Side-chain replacements in a minibinder against UPF0260 protein CSA51_00185

The target is the UPF0260 protein CSA51_00185 from Pseudomonadota, or possibly one domain of it, with this sequence: MDNKHLQPTPSNDFPHRSRQFWQTTPLEQLSPAEWEALCDGCGKCCLHKAEDQDSGAVYYTDIACHLLDLHACRCSDYANRHVNVPDCISFSATDIGNMHWLPDTCAYRLRYLNEPLYDWHYLLAGNREAIHSAGESVRDFAELDHGQDWEEHILYFKP

Its site consists mostly of loops. A hydrophobic stretch, Ile154 to Phe157, is accompanied by the aromatic Tyr59 and Phe141 and by acidic residues including Asp52, Glu143 and Glu152.

The starting binder has 85 residues and meets the site mainly through its first two helices: MSSEILEDPPFKFRIEHYKKMFAKKRKKIDKMSRSKLKFLLKQVKIMLEFLEENADEFAEEYDIEEAIKFFKEFIKELEEKIEKQ

The two are predicted to dock like this:
Amino acid sequence: MDNKHLQPTPSNDFPHRSRQFWQTTPLEQLSPAEWEALCDGCGKCCLHKAEDQDSGAVYYTDIACHLLDLHACRCSDYANRHVNVPDCISFSATDIGNMHWLPDTCAYRLRYLNEPLYDWHYLLAGNREAIHSAGESVRDFAELDHGQDWEEHILYFKP
Amino acid sequence: MSSEILEDPPFKFRIEHYKKMFAKKRKKIDKMSRSKLKFLLKQVKIMLEFLEENADEFAEEYDIEEAIKFFKEFIKELEEKIEKQ
């Protein structure tokens, strides 16, 4: 509930000035701005994934989409990501139950499972560097795609 | 981080694939940054833990002891390399 003592600021992202939407608002009720704000910025969705031809199992690689800014762990042109990369991953609240490949730490997965966000999430830590210091982003291990052989880059565990 | 990212491939197929991949990476560790070496070490430790947890179940189909030896030696090499950087 917004407090009457707070001066409203213009924001399409948080019409009620709820600072706890990540704990209390169901995923399907998040505004587009709240949906985007829930992301922890790990960059793991931008890692290429490989499918084992024999089993159908899906594995991450440590190769990131060439548009990923590795330092910031954000797409360098997010608004046009589907034009630039037609196969870029996009999902909604209804997709999450079937997306077993999502990182175990992914805010969308945690919220879907009604589990708390980690302390390093910027919404809790108050800064966007905490995730990188915690070792939970792709900043320090990923390589940008320049045509590497993906077989040499398959990860044994979800990053 | 969970070690349950592996989907349903045959155990021995996965081990041979990763052994080959890690052997190639092992040849390149002199060129790796400290951050990449630490990440690689984490990968190898998870792989070793997986092998040790499954050794008895699949020992008839694959020489697990040889694979375990490979990864243990690689871990030692990585730890020494990281310490020197």
């Amino acid at each position: 509930m917004d407090n009457k003592h707070l001066q409203p600021t213009p924001s399409n992202d948080f019409p009620h000035r709820s600072r706890q939407f990540w704990q209390t608002t169901p995923l399907e009720q998040l505004s587009p701005a709240e949906w985007e704000a829930l992301c922890d910025g790990c960059g793991k969705c931008c890692l290429h994934k490989a499918e084992d031809q024999d089993s159908g199992a899906v594995y991450y690689t440590d190769i990131a989409c060439h548009l990923l800014d590795l330092h910031a762990c954000r797409c360098s042109d997010y608004a046009n990501r589907h034009v630039n990369v037609p196969d870029c991953i996009s999902f909604s609240a209804t997709d999450i139950g079937n997306m077993h490949w999502l990182p175990d730490t992914c805010a969308y997965r945690l919220r879907y499972l009604n589990e708390p966000l980690y302390d390093w999430h910027y919404l809790l830590a108050g800064n966007r560097e905490a995730i990188h210091s915690a070792g939970e982003s792709v900043r320090d291990f990923a390589e940008l795609d320049h045509g590497q052989d993906w077989e040499e880059h398959i990860l044994y565990f979800k990053p | 981080m969970s070690s349950e990212i592996l989907e349903d491939p045959p155990f021995k197929f996965r081990i041979e694939h990763y052994k080959k991949m890690f052997a190639k990476k092992r040849k390149k560790i002199d060129k790796m940054s400290r951050s990449k070496l630490k990440f690689l070490l984490k990968q190898v430790k998870i792989m070793l833990e997986f092998l040790e947890e499954n050794a008895d179940e699949f020992a008839e189909e694959y020489d697990i002891e040889e694979a375990i030896k490979f990864f243990k030696e690689f871990i030692k090499e990585l730890e020494e390399k990281i310490e020197k950087q």

The structures and binding outcomes described here are all computed predictions, not measurements.

Trial 1 makes Lys42→Pro in the binder's second helix, where the lysine has no lasting target contact. The replacement is predicted to weaken binding. No reliable bound arrangement emerges, plausibly because proline disrupts the helix.

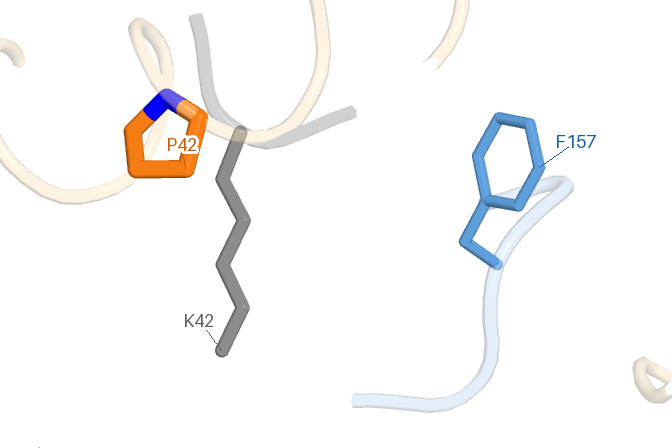
Lys42→Pro near target Phe157, with the old side chain in gray, the new one in orange and the target in blue. Each close-up shows one of several predicted models, with close polar atoms joined by dashes; the description keeps to bonds found in a majority of the models.

Trial 2 makes Ser2→Pro at a loop position that does not engage the target. It is predicted to be harmless but no help, so the starting design stays. The binder shifts, and the proline likewise finds no partner.

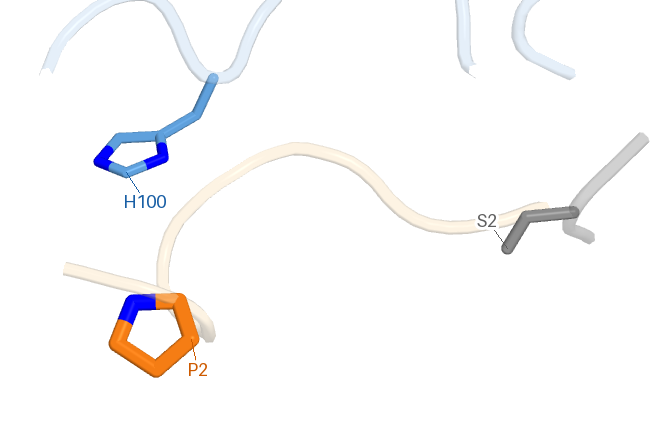
Ser2→Pro and target His100, with the old binder overlaid on the new pose.

In trial 3, Tyr18→Phe alters a first-helix ring that rests against target Tyr156. This is predicted to strengthen binding and becomes the running best. The ring keeps that contact as the binder moves, and without its hydroxyl it may settle more easily beside the hydrophobic stretch.

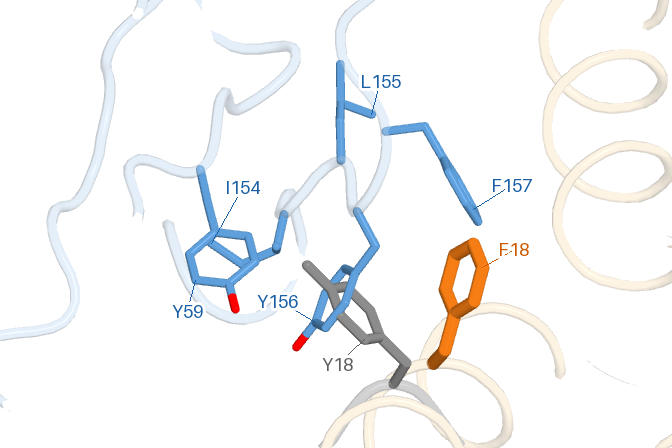
Tyr18→Phe with target Tyr59 and Ile154 through Phe157.

Trial 4 introduces Phe50→Asp in the second helix, where the phenylalanine has no stable target partner. It is predicted to boost binding greatly and is carried forward. Asp50 lies against target Tyr156 and hydrogen-bonds to it, while in the adjusted pose binder Gln43 bonds to that tyrosine's backbone. These polar links probably anchor the helix.

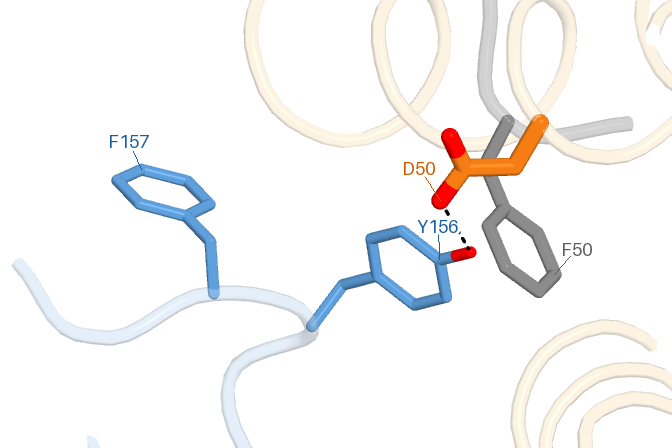
Phe50→Asp beside target Tyr156 and Phe157.

Trial 5 tests Lys42→Glu, at a lysine that now leans on target Phe157. The charge reversal is computed to be unfavorable. Glu42 does not hold the target, and binder Phe39 also loses Phe157. A shorter, negative side chain may be ill suited to an aromatic ring in an acidic site.

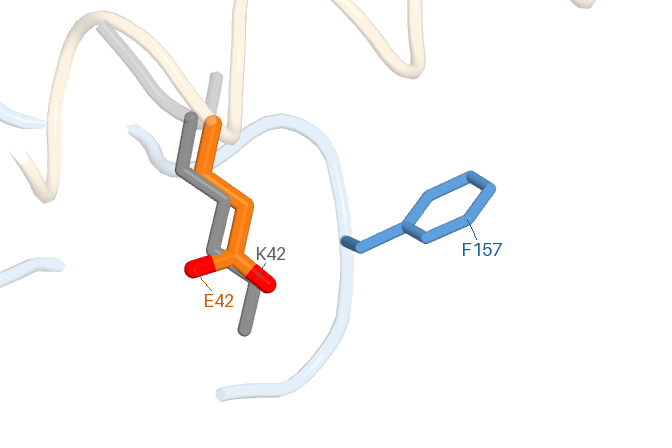
Lys42→Glu beside target Phe157.

Trial 6 combines Leu6→Asn, Phe18→Tyr, Lys24→Arg and Lys36→Leu. Binder Leu6 grazes target Glu51, Phe18 now covers Ile154 through Tyr156, and the lysines form salt bridges with Glu152 and Glu143, respectively. The set is predicted to diminish binding. Both bridges disappear and Tyr18 retains only Tyr156, losses that may outweigh new contacts by binder Phe11.

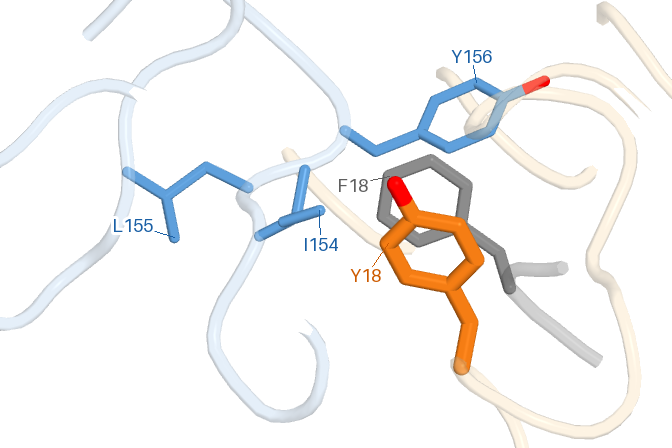
Phe18→Tyr with target Ile154, Leu155 and Tyr156.

Trial 7 makes Glu7→Trp, Phe18→Arg, Ile46→Val and Asp50→Ala. Glu7 is free of the target, whereas the others all meet target Tyr156, with Ile46 also reaching Phe157. By the model, this design is much less likely to bind. Ala50 loses the hydrogen bond, Arg18 leaves Ile154 and Leu155, and Val46 leaves Tyr156. Any of these could contribute.

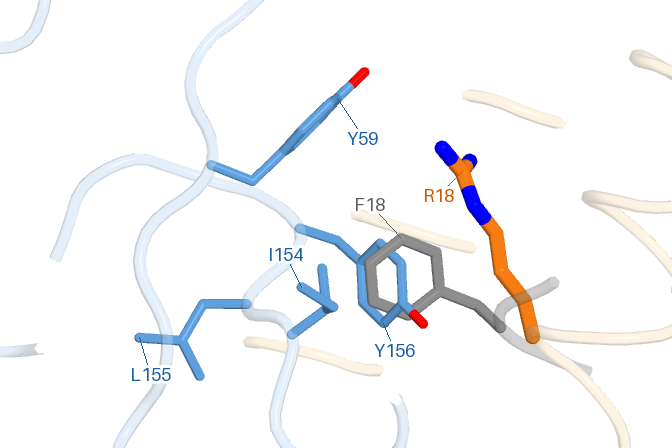
Phe18→Arg with target Tyr59 and Ile154 through Tyr156.

Trial 8 pairs Phe11→Glu, at a residue that brushes target Tyr156, with Asp50→Tyr, at one that hydrogen-bonds to it. The pair is predicted to be very harmful. Tyr50 still touches Tyr156 but forms no bond, and binder Phe18 loses Leu155. Bulk may be a poor substitute for the polar link, although Glu11 could share responsibility.

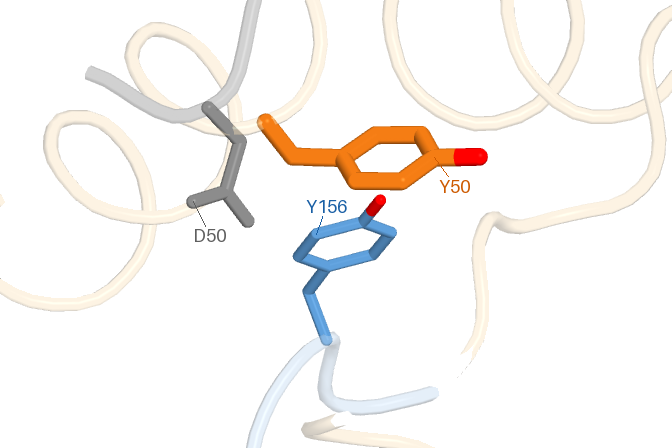
Asp50→Tyr beside target Tyr156.

In trial 9, Asp50→Leu changes only that partner of target Tyr156. It is predicted to weaken binding sharply. Leucine makes no persistent contact, and as the binder shifts, its Phe18 comes away from Ile154 and Leu155. The aspartate thus appears to help position the first helix as well.

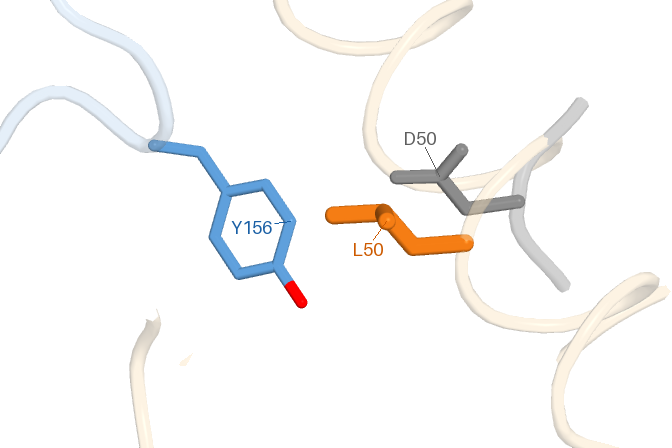
Asp50→Leu beside target Tyr156.

Trial 10 joins Ile5→Gln and Glu7→Arg, at unengaged loop positions, to Phe18→Tyr and Asp50→Ser, both at contacts with target Tyr156. The combination is computed to be strongly unfavorable. Ser50 preserves the hydrogen bond, but Tyr18 loses target Leu155 and binder Lys36 loses Phe141. These modest changes do not fully explain so large a drop; the aspartate's charge or reach may also matter.

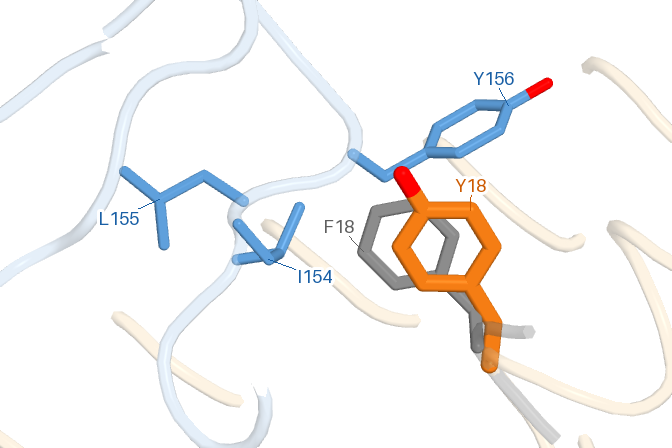
Phe18→Tyr alongside target Ile154, Leu155 and Tyr156.

Trial 11 makes Gln43→Met and Asp50→Ile. Both original residues hydrogen-bond to target Tyr156, and Gln43 also lies against Leu155 and Phe157. The pair is predicted to diminish binding greatly. Met43 keeps the nonpolar contacts, but both bonds vanish and Ile50 only skims Tyr156. New backbone bonds between the binder's loop and target Glu51 apparently cannot compensate.

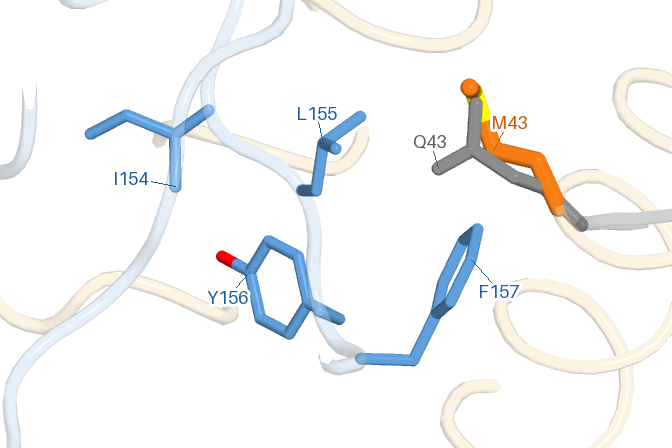
Gln43→Met with target Ile154 through Phe157.

Trial 12 comprises Glu7→Gly, His17→Phe, Phe18→Tyr and Ile46→Leu. Glu7 has no partner, His17 bonds to the backbone of target Glu151, and Phe18 and Ile46 together cover the hydrophobic stretch. The set is computed to be neutral and is not kept. Phe17 now meets target Ile154, Leu46 preserves the old contacts, and Tyr18 retains its coverage while bonding to the Leu155 backbone. Tyrosine may be tolerable here when its hydroxyl finds a partner.

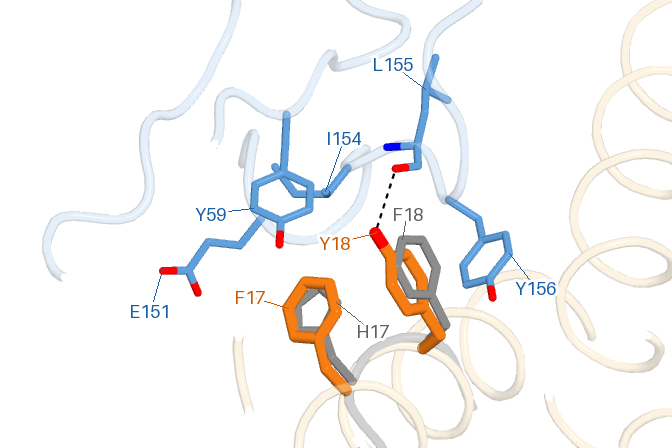
Phe18→Tyr and His17→Phe with target Tyr59, Glu151 and Ile154 through Tyr156.

Trial 13 couples Glu7→Leu, at the free loop position, with Lys36→Trp, where the lysine touches target Phe141 and pairs with Glu143. The result is far less likely to bind, by the model. Leu7 grazes the target around Tyr59, and Trp36 spreads over Asp140, Phe141 and Glu143. The added surface may not repay the lost salt bridge and the lost bond from binder Ser35 to Asp140.

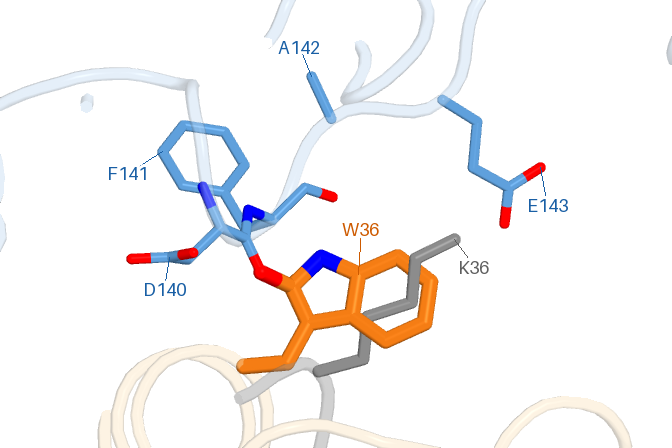
Lys36→Trp with target Asp140 through Glu143.

Trial 14 makes His17→Met, Lys25→Gln, Ile46→Gln and Met47→Val. His17 bonds to target Glu151, Lys25 lightly touches Asp62, Glu152 and His153, and Ile46 and Met47 both adjoin Tyr156. The set is predicted to be helpful and becomes the running best. Met17 lies against target Tyr59 and Ile154, Gln25 bonds to the Glu152 backbone, and positions 46 and 47 keep their partners. Binder Lys36 also gains a salt bridge with Asp62. A closer fit of the first helix may be responsible, but no single replacement can be credited.

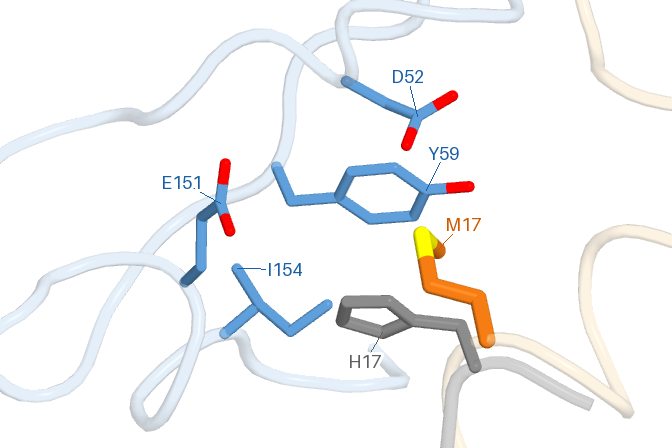
His17→Met with target Asp52, Tyr59, Glu151 and Ile154.

Trial 15 applies Phe13→Arg and Met21→Ile, where Phe13 rests on target Asp52 and Met21 on Glu152 and Ile154. The pair is predicted to strengthen binding and is kept. Arg13 forms salt bridges with target Asp52 and Asp54, while Ile21 retains Ile154. A positive charge plausibly suits this acidic patch better than a ring, although the replacements are not tested separately.

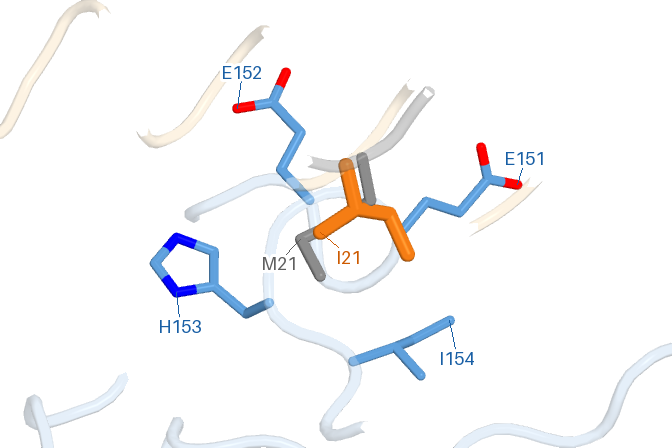
Met21→Ile with target Glu151 through Ile154.

Trial 16 tests Asp50→Val, again at the residue bonded to target Tyr156. It is computed to be unfavorable. Val50 touches Phe157 instead, and binder Gln46 also loses Tyr156, consistent with the loss of a polar anchor.

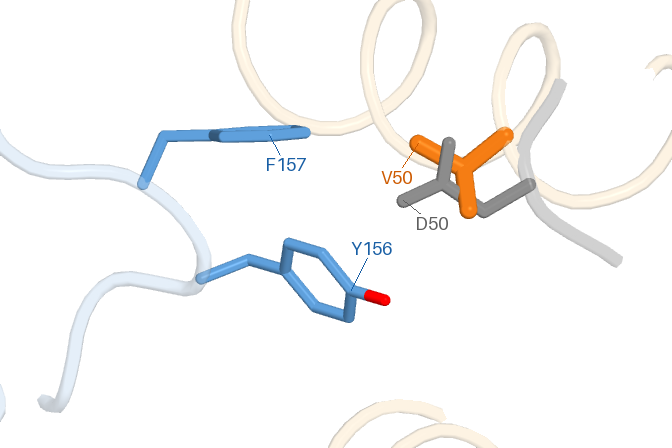
Asp50→Val beside target Tyr156 and Phe157.

The best design overall comes from trial 15 and is, by the model, far more likely to bind than the start, with a confidently predicted interface. It carries Phe13→Arg, His17→Met, Tyr18→Phe, Met21→Ile, Lys25→Gln, Ile46→Gln, Met47→Val and Phe50→Asp: MSSEILEDPPFKRRIEMFKKIFAKQRKKIDKMSRSKLKFLLKQVKQVLEDLEENADEFAEEYDIEEAIKFFKEFIKELEEKIEKQ

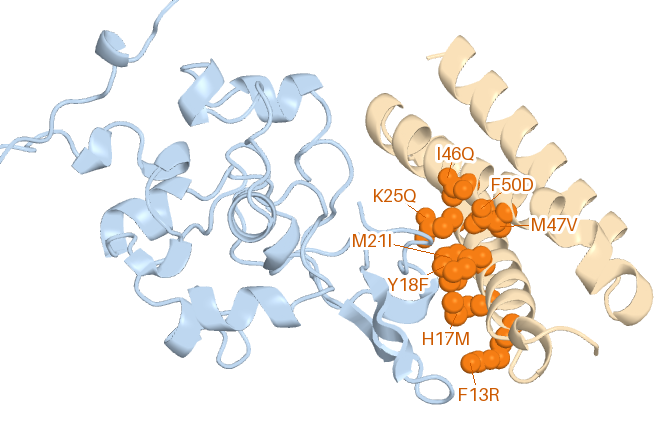
The final complex, with the target in pale blue, the binder in pale orange and side chains that differ from the start as orange spheres.

The predictions favor a binder that covers the target's Ile154 to Phe157 stretch and secures Tyr156 with hydrogen bonds. The clearest preferences are aspartate at binder position 50 and phenylalanine at 18, each supported by a single replacement. In the modelled complex, Gln43 adds a backbone bond, and nonpolar side chains at 17, 21, 39 and 47 complete the cover.

Around this core, on evidence from combined replacements, the predictions favor positive side chains facing the target's acids: arginine at 13 for Asp52 and Asp54, lysine at 24 for Glu152, and lysine at 36 for Asp62 and Glu143. They disfavor hydrophobic residues at 50, proline or glutamate at 42, and sets of replacements that trade salt bridges for nonpolar contact.